# Nanobody substitutions against ribosomal protein bS18

An aspartate sits in an exposed loop of bS18, a protein of the bacterial small ribosomal subunit. It lent a negative charge to a site that also offered several leucines, prolines and alanines to a nanobody (VHH) binder.

Target sequence: MQKKRKPRKLPPVKTNDPFVKAGTQPTYKQPEELAPYLSDRGKIMPKSRTGLTAKTQRRLAREVKRARHLALLPFVSGQR

Starting nanobody: QVQLVESGGGLVQAGGSLRLSCAVSGRTFSIKIAGWFRQAPGKEREFVATIEWDDDSTLYADSVKGRFTISRDTAKNMVFLQMNSLKIEDTALYYCAVTVLRLNSDGIPRGYIFYWGQGTQVTVSS

Predicted structure:
């Protein structure tokens, strides 16, 4: 396989969705699986940073919001 | 890097009381949320109570409202669960849990981690 002349300058992309690999889905019942997807200010990281599939990313967002409502995960800090 | 140590479990008669404690130790973190969960044999682990560290807001599962009280000591990084009017169905392994904001040595936030404790057994007999 021929080597390209110059690699493209692309941002890091995660291509490994651990929920898909495990046959599971994000759930507020397992906050330890959700917390790593929050930024230092508590925002849900964008799909480009998480490397999750679109389906998993939508589920992650919903389950994080549920976890916040139940006081299991923090809301965004510094907002307002 | 963060360790949770639960204590206060044991055997108690129905109608009795127990006080669970959880000591949170380690370096370079800020607790944001603390809570208690429980798991009875053959059942999923379930939410019991949480407390927001900064403003003392609490939330309880319906099954324990009015009987259990969560509290915290911010100076000692401790979380408590006062359990009154205990019922046989309260028998479970009780887990302390925290969501912390990790900090580097300069105090700069490095993201969130959720930690589980090892659990302390509460057994309620008739």
């Amino acid at each position: 396989m021929q080597k390209k002349r110059k690699p493209r300058k692309l941002p890091p992309v995660k291509t490994n969705d651990p929920f898909v690999k495990a046959g599971t889905q994000p759930t507020y019942k397992q906050p330890e699986e959700l917390a790593p997807y929050l930024s230092d200010r508590g925002k849900i990281m964008p799909k480009s940073r998480t490397g999750l599939t679109a389906k998993t990313q939508r589920r992650l967002a919903r389950e994080v919001k549920r976890a916040r409502h139940l006081a299991l995960l923090p809301f965004v800090s510094g907002q307002r | 890097q963060v360790q949770l140590v639960e204590s206060g479990g044991g055997l108690v008669q129905a109608g009795g009381s127990l006080r669970l404690s959880c000591a949170v130790s380690g370096r370079t973190f800020s607790i944001k949320i603390a809570g208690w969960f429980r798991q009875a044999p053959g059942k999923e682990r379930e939410f019991v109570a949480t407390i927001e560290w900064d403003d003392d807001s609490t939330l309880y599962a319906d099954s324990v409202k009015g009987r259990f009280t969560i509290s915290r000591d911010t100076a000692k990084n401790m979380v408590f669960l006062q359990m009154n009017s205990l019922k046989i169905e309260d028998t479970a392994l009780y887990y302390c849990a925290v969501t912390v904001l990790r900090l580097n040595s300069d105090g700069i936030p490095r993201g969130y981690i959720f930690y589980w404790g090892q659990g302390t057994q509460v057994t309620v007999s008739s």

Structures and outcomes alike were computed, so every effect on binding described here is a prediction and none was measured. Numbering runs sequentially along each chain, without an antibody scheme.

At the start, the binder's CDR3 met that aspartate, D40, through L101 and P109. Binder Y112 lay along the same target loop, while F114 and W116 faced the helix carrying target P31 and E32. Binder I33, F37, T50, L59 and T99 covered the target's nonpolar stretch from L70 to P74. Each step applied substitutions to the parent, meaning the best design up to that point.

## Step 1: L59W/T99S/G111R/F114T

The variant L59W/T99S/G111R/F114T ranked far lower than the starting design. It had no reliable docked arrangement, so its new contacts could not be read. In the parent, L59 in CDR2 had rested on target L70, T99 had hydrogen-bonded to the backbone of target L72, G111 had grazed D40, and F114 had covered P31 and E32. Threonine offers much less nonpolar surface than phenylalanine, but the loss could not be assigned to one substitution.

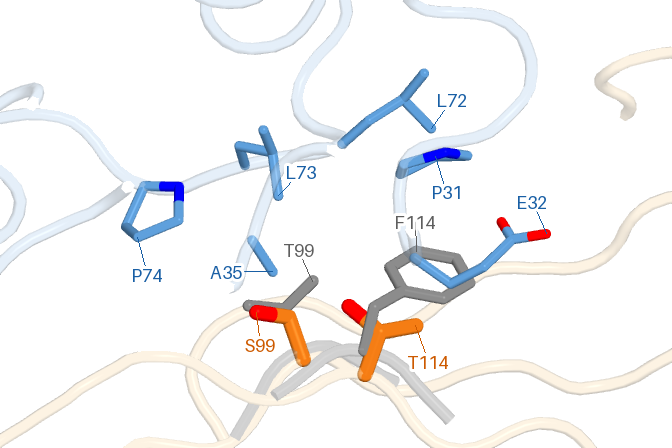
F114T and T99S laid onto the parent's pose near target P31, E32 and L72, with old side chains gray, new ones orange and target residues blue. Each close-up shows one of several predicted models, with close polar atoms joined by dashes; the discussion ignores those that don't recur across predictions.

## Step 2: T99V/Y112L/I113G

With T99V/Y112L/I113G, all in CDR3, the design ranked lower and the binder shifted on the target. Valine has no hydroxyl, and V99 traded the hydrogen bond to target L72 for contact with P74. Y112 had spanned target L38, S39, D40, G42 and P74, whereas L112 held only L38. Position 113 still just brushed A35. Binder W116 gained target P31, but I33 left A71 and L59 left L70.

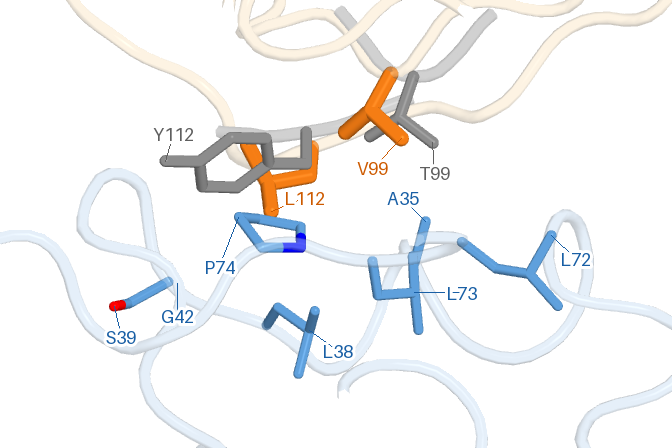
Y112L and T99V with target L38, S39, G42, L72 and P74.

## Step 3: T50F/L59W/P109R/I113V

T50F/L59W/P109R/I113V ranked far lower, and the model could not place it with confidence. Binder T50 had hydrogen-bonded to the backbone of target L70 and touched A71, with L59 alongside on L70. Aromatic rings at both CDR2 positions may have crowded that stretch. The variant also gave up the proline against D40 and shortened the peripheral residue 113.

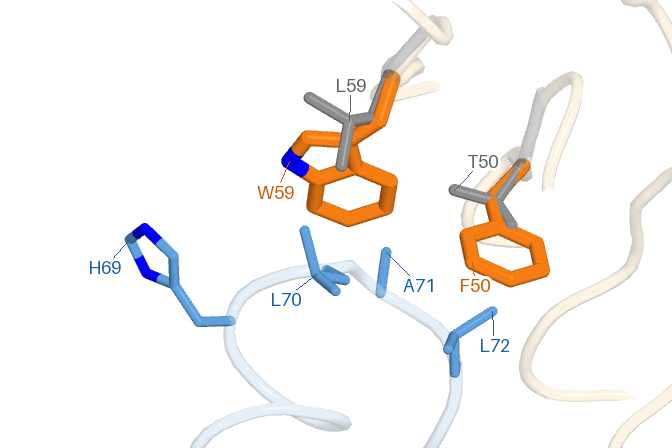
T50F and L59W laid onto the parent's pose beside target L70, A71 and L72.

## Step 4: I33M/L101K/I113Y/F114E

Combining I33M/L101K/I113Y/F114E gave a design that ranked far lower and lacked a credible pose. I33 in CDR1 had lain against target A71, L73 and P74. A lysine at 101 could in principle pair with target D40, but nothing showed that it did. Glutamate at 114 put an acid where the parent faced target E32, a plausible but unisolated source of repulsion.

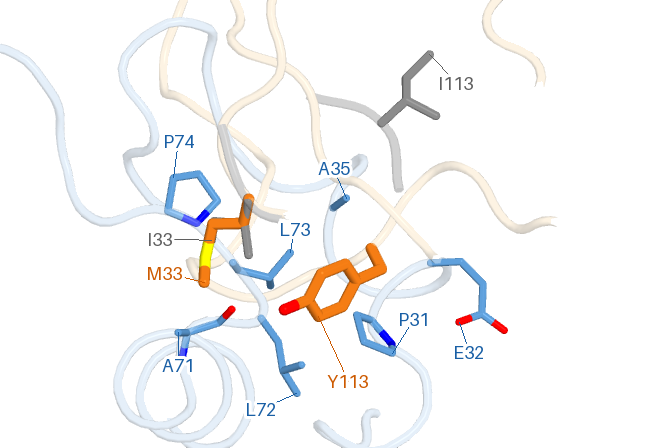
I33M and I113Y laid onto the parent's pose, with target A35, A71, L73 and P74.

## Step 5: R110K/G111R/I113L/F114W

The CDR3 set R110K/G111R/I113L/F114W ranked far lower. No dependable complex emerged. Binder R110 and G111 had only skimmed target D40, and I113 had only skimmed A35, so F114 was the one substantial contact replaced. Either a larger ring there or the loss of a flexible glycine could have disturbed the loop.

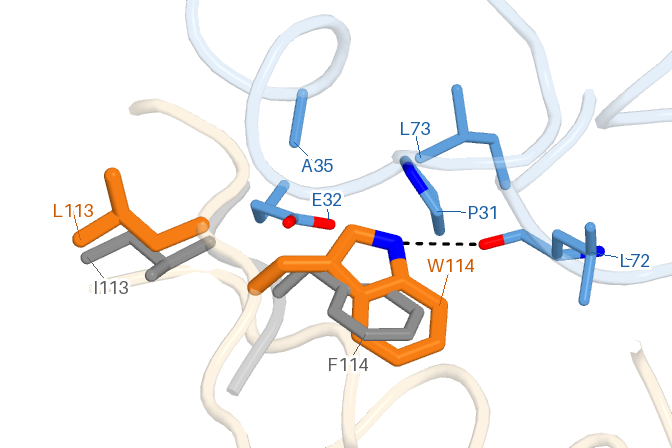
F114W and I113L near target P31, E32, A35 and L72.

## Step 6: L101N

On its own, L101N ranked far lower and left the docking uncertain. Leucine had packed against target D40. Asparagine is similar in size but polar, which suggested that this position needed nonpolar surface even beside a charged residue, perhaps partly to support CDR3 itself.

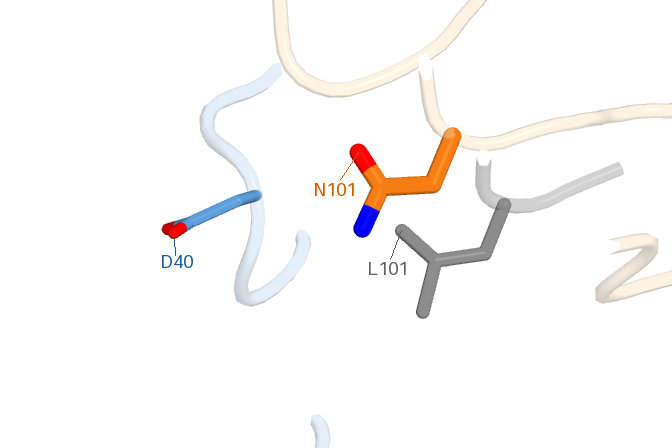
L101N beside target D40.

## Step 7: I33T/L101V/Y112L

I33T/L101V/Y112L ranked lower, with a displaced pose. T33 kept target P74 but lost A71 and L73, while V101 stayed on D40. L112 lay against A35, L38 and D40, and its backbone hydrogen-bonded to that of L38. Binder F47 picked up A71 and W116 picked up P31. These gains apparently did not offset the losses, which included L59's contact with L70 and T99's hydrogen bond to L72.

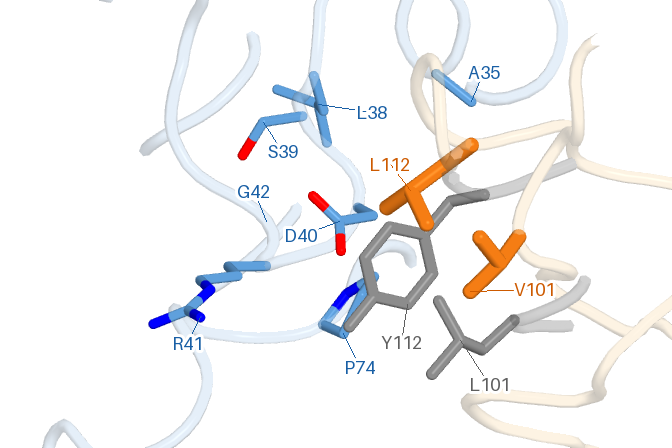
Y112L and L101V with target A35, L38, D40 and P74.

## Step 8: I33V/R110K/I113V/F114L

The substitutions I33V/R110K/I113V/F114L ranked far lower, without a trustworthy binding mode. Each kept its residue's general chemistry. Together, however, they trimmed side chains that had faced target A71, L73 and P74 on one side and P31, E32 and A35 on the other, possibly leaving too little surface in contact.

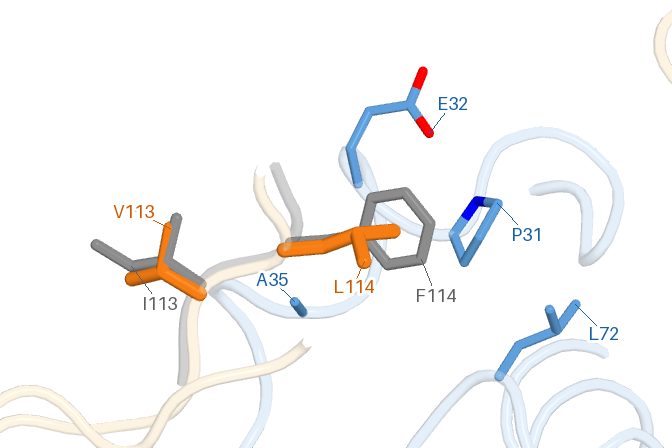
F114L and I113V near target P31, E32 and A35.

## Step 9: T50V/I113Q/F114L

T50V/I113Q/F114L ranked far lower than the parent, and its placement was unresolved. Valine removed the hydroxyl from binder T50, the hydrogen-bond partner of target L70. Glutamine made the light contact with A35 polar, and leucine again replaced the ring over P31 and E32. Their effects could not be separated.

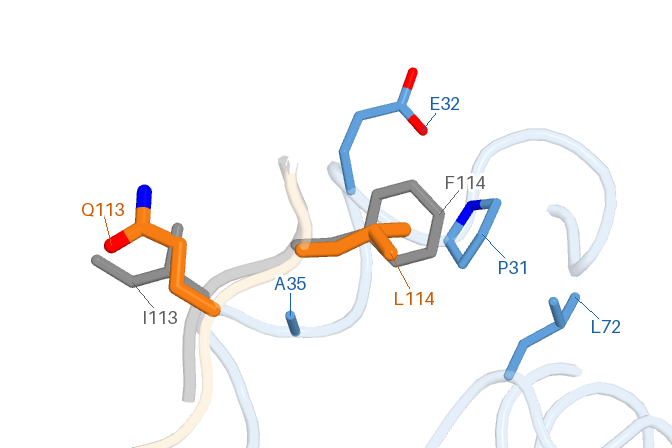
F114L and I113Q with target P31, E32, A35 and L72.

## Step 10: L59V/L101F/Y112R/F114W

A design carrying L59V/L101F/Y112R/F114W ranked far lower and found no convincing pose. Every replaced residue had touched the target: L59 at L70, L101 at D40, Y112 along the D40 loop, and F114 at P31 and E32. Arginine near the aspartate did not rescue a set that also made positions 101 and 114 bulkier.

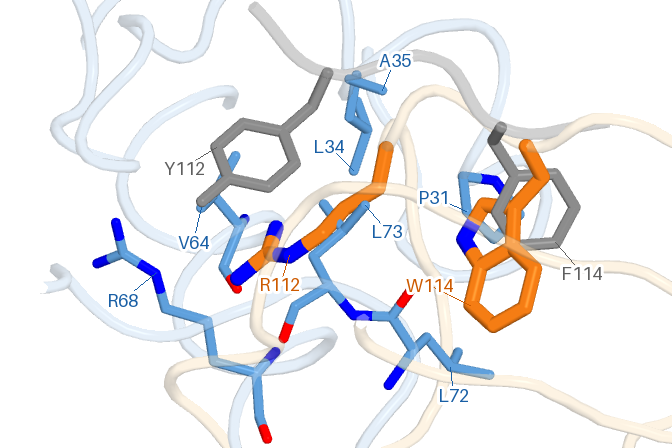
Y112R and F114W laid onto the parent's pose, with target P31, A35, L72 and L73.

## Step 11: P109L

The single substitution P109L ranked lower, and the predicted pose became unreliable. Binder P109 had rested against target D40. Leucine is also nonpolar but does not restrain the backbone, so proline may have been holding CDR3 in a useful shape.

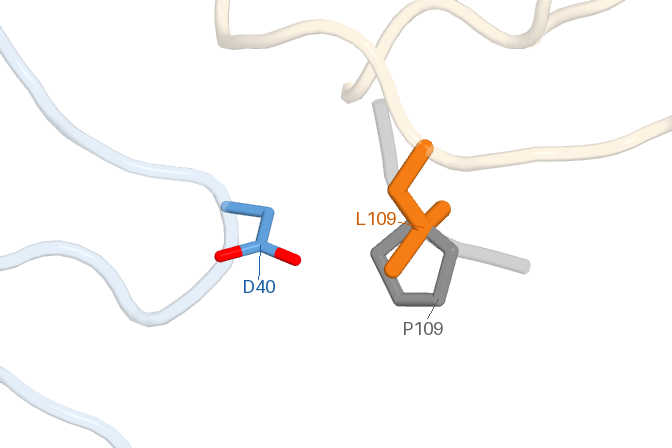
P109L next to target D40.

## Step 12: F114M

F114M alone ranked lower. With no firm pose, methionine's contacts were unknown. The flat ring of phenylalanine had covered target P31 and E32, and aromatic rings often stack well on proline. A flexible chain probably matched that surface less well.

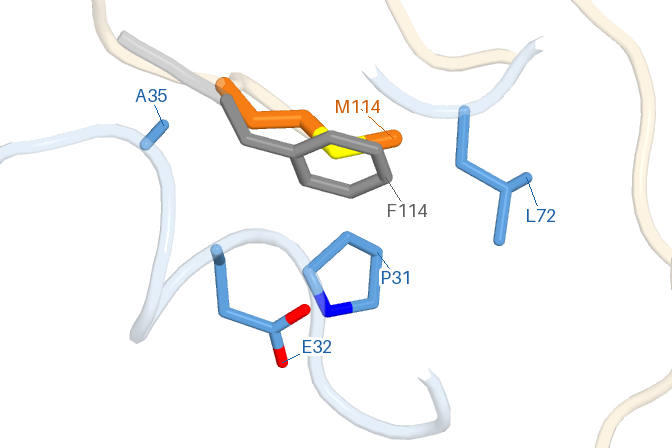
F114M near target P31 and E32.

## Step 13: G111A

Adding a methyl group through G111A gave a lower-ranking design with no well-defined complex. Binder G111 had made only marginal contact with target D40, so contacts did not explain the drop. The starting loop may have relied on glycine's backbone freedom.

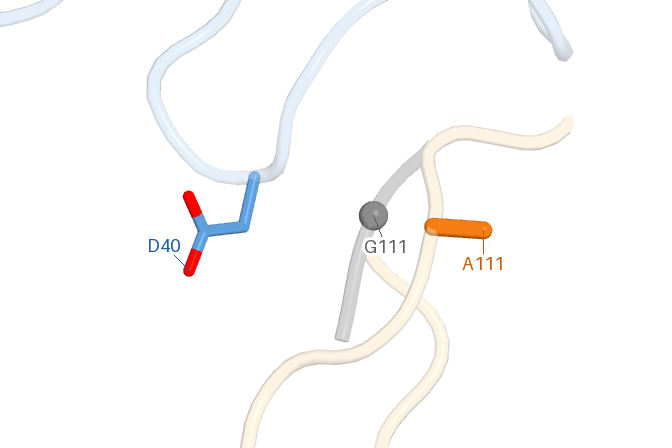
G111A beside target D40.

## Step 14: I33V/Y112M/F114L

I33V/Y112M/F114L ranked far lower and could not be docked reliably. It removed the aromatic rings facing the target's D40 loop and P31, and shortened the CDR1 residue facing A71, L73 and P74. Keeping all of these positions hydrophobic was not enough. The starting design remained the parent.

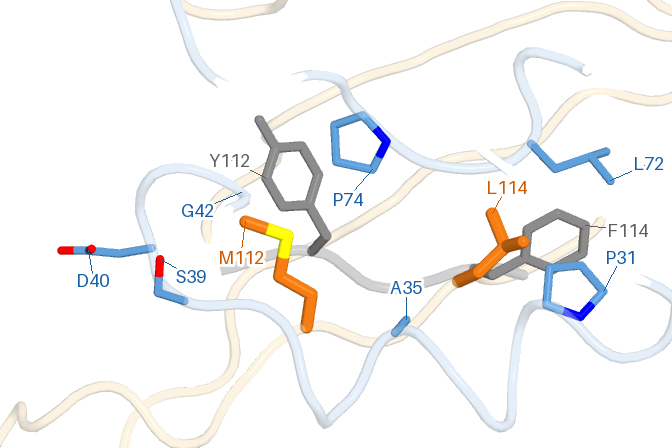
Y112M and F114L with target P31, S39, D40, G42 and P74.

## Step 15: L101V/D106R/Y112L/I113G

L101V/D106R/Y112L/I113G ranked far higher and became the new parent. V101 retained target D40. L112 gave up tyrosine's contact with G42 but reached A35, kept L38, S39, D40 and P74, and formed a backbone-to-backbone hydrogen bond with L38. G113 still only grazed A35. Elsewhere, binder K32 gained target P74, F114 gained L72 and W116 gained P31, while I33 left A71 and L59 left L70.

Y112L had ranked lower in the combinations of steps 2 and 7, and the latter already had the backbone bond, so neither feature was sufficient. Valine, leucine and glycine together may have let CDR3 settle more closely. D106R was also new and reversed a charge, but neither residue at 106 made a lasting target contact, and its contribution remained unknown.

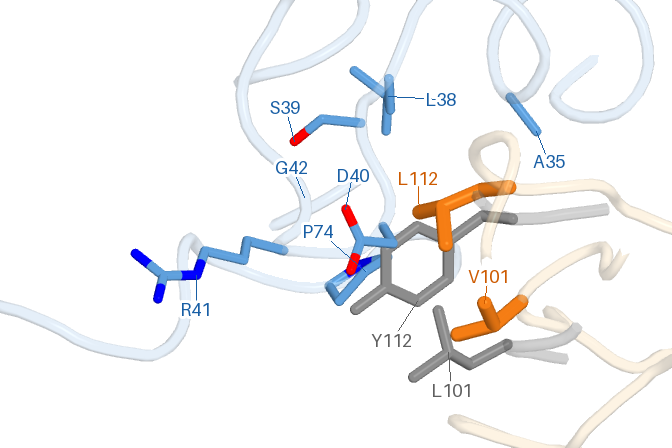
Y112L and L101V with target A35, L38, S39, D40 and P74.

## Step 16: I33T

Applied to this parent, I33T ranked higher and was carried forward. Binder I33 had by then packed only on target P74, and threonine barely reached it. Binder W116 also lost its hydrogen bond to E32. The contacts did not account for the gain, although a smaller, more polar residue may have suited a position that had become peripheral.

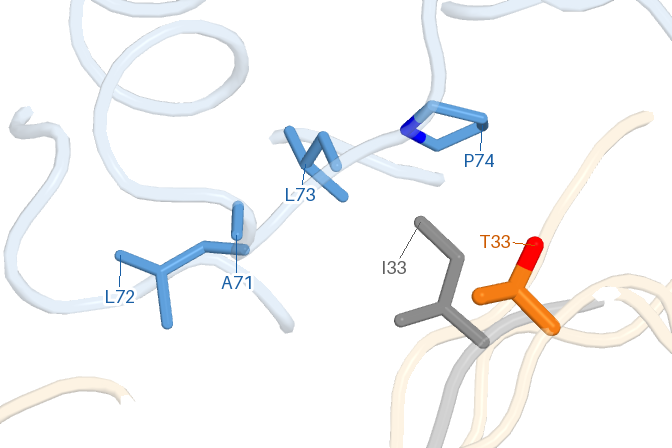
I33T near target A71, L73 and P74.

## Step 17: G113L

G113L ranked lower than the updated parent and was dropped. Leucine only brushed target A35 and P36, while its binder neighbours lost contacts, L112 with S39 and F114 with L73. A side chain here seemed to unsettle the residues on either side.

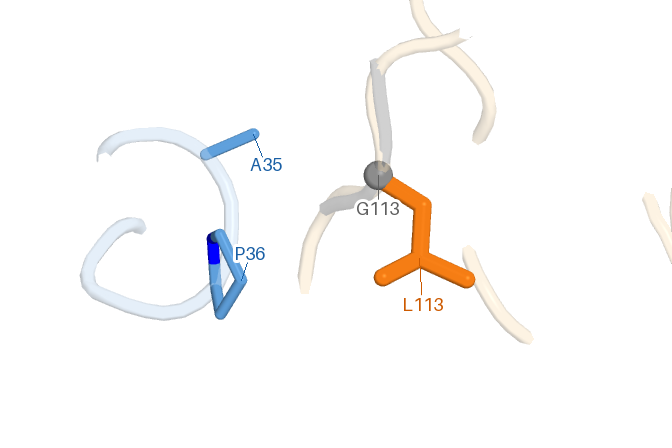
G113L beside target A35 and P36.

## Step 18: T50R/T99V/G111S

With T50R/T99V/G111S the design ranked higher, and all three substitutions were kept. Binder T50 now only grazed target A71, as did R50. T99 already packed on P74 in place of its original hydrogen bond, and valine preserved this with a wholly nonpolar side chain. S111 rested against P36, where glycine had skimmed L38, S39, D40 and M45. Binder F37 lost contact with A71.

The P36 contact was a possible source of the gain, but no variant isolated it. Given step 13, tolerance of a side chain at 111 may have depended on the remodelled loop or on serine's hydroxyl.

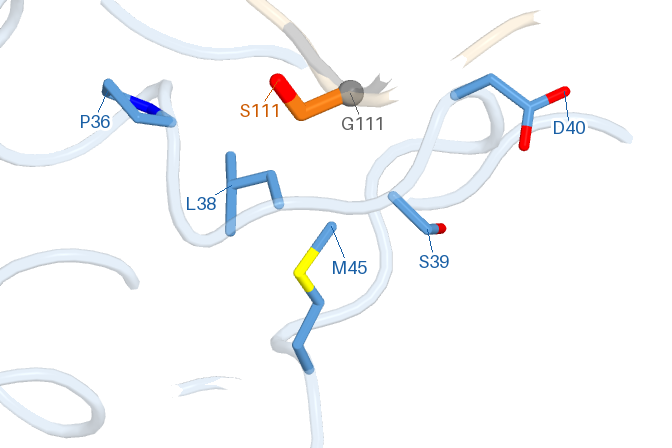
G111S with target P36, L38, S39, D40 and M45.

## Step 19: G113Y

The substitution G113Y ranked lower and was not retained. Tyrosine packed against target P36, but binder F114 lost L73, as it had with leucine at 113. The added contact apparently did not repay the disturbance next door.

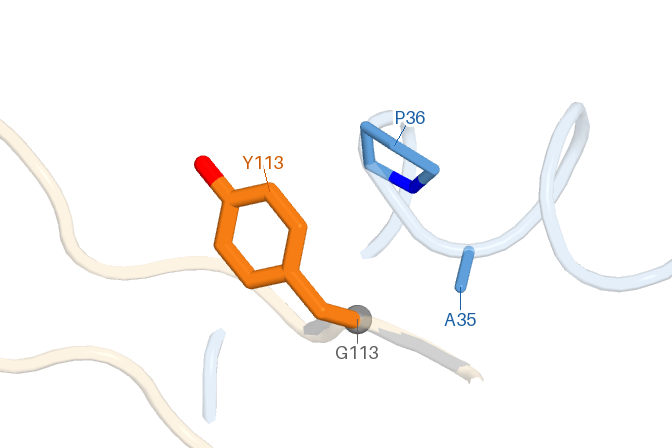
G113Y near target A35 and P36.

## The resulting design

The best design came from step 18 and carried I33T/T50R/T99V/L101V/D106R/G111S/Y112L/I113G. It ranked far higher than the start, and its interface was predicted with confidence.

Final nanobody: QVQLVESGGGLVQAGGSLRLSCAVSGRTFSIKTAGWFRQAPGKEREFVARIEWDDDSTLYADSVKGRFTISRDTAKNMVFLQMNSLKIEDTALYYCAVVVVRLNSRGIPRSLGFYWGQGTQVTVSS

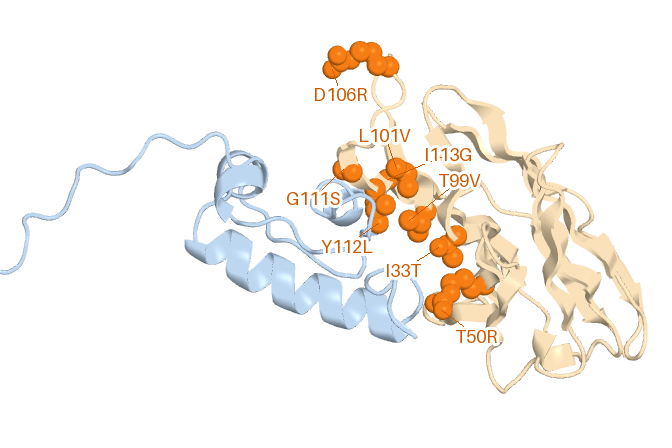
The whole final complex, with the target pale blue, the binder pale orange and side chains that differ from the start as orange spheres.

## What the target wanted from a binder

The predictions favored a largely nonpolar interface centred on CDR3. Binder L112 lay across target A35, L38, S39, D40 and P74, with a backbone bond to L38, although leucine succeeded only alongside L101V/D106R/I113G. F114 covered P31, E32, L72 and L73, and no variant replacing it ranked higher. At D40, the models favored a modest aliphatic residue at 101 and proline at 109.

Around this core, binder W116, F37 and F47 supplied aromatic surface for target P31, L72 and A71. V99 and K32 met P74, K32 hydrogen-bonded to S77, and the small S111 touched P36. In the remodelled interface, threonine was preferred to isoleucine at 33, and glycine was the preferred residue between L112 and F114.

The predictions argued against asparagine at 101, loss of the proline at 109 or the phenylalanine at 114, and bulky residues at 113. They also gave no support for aiming basic side chains at D40, though these were tried only in combinations.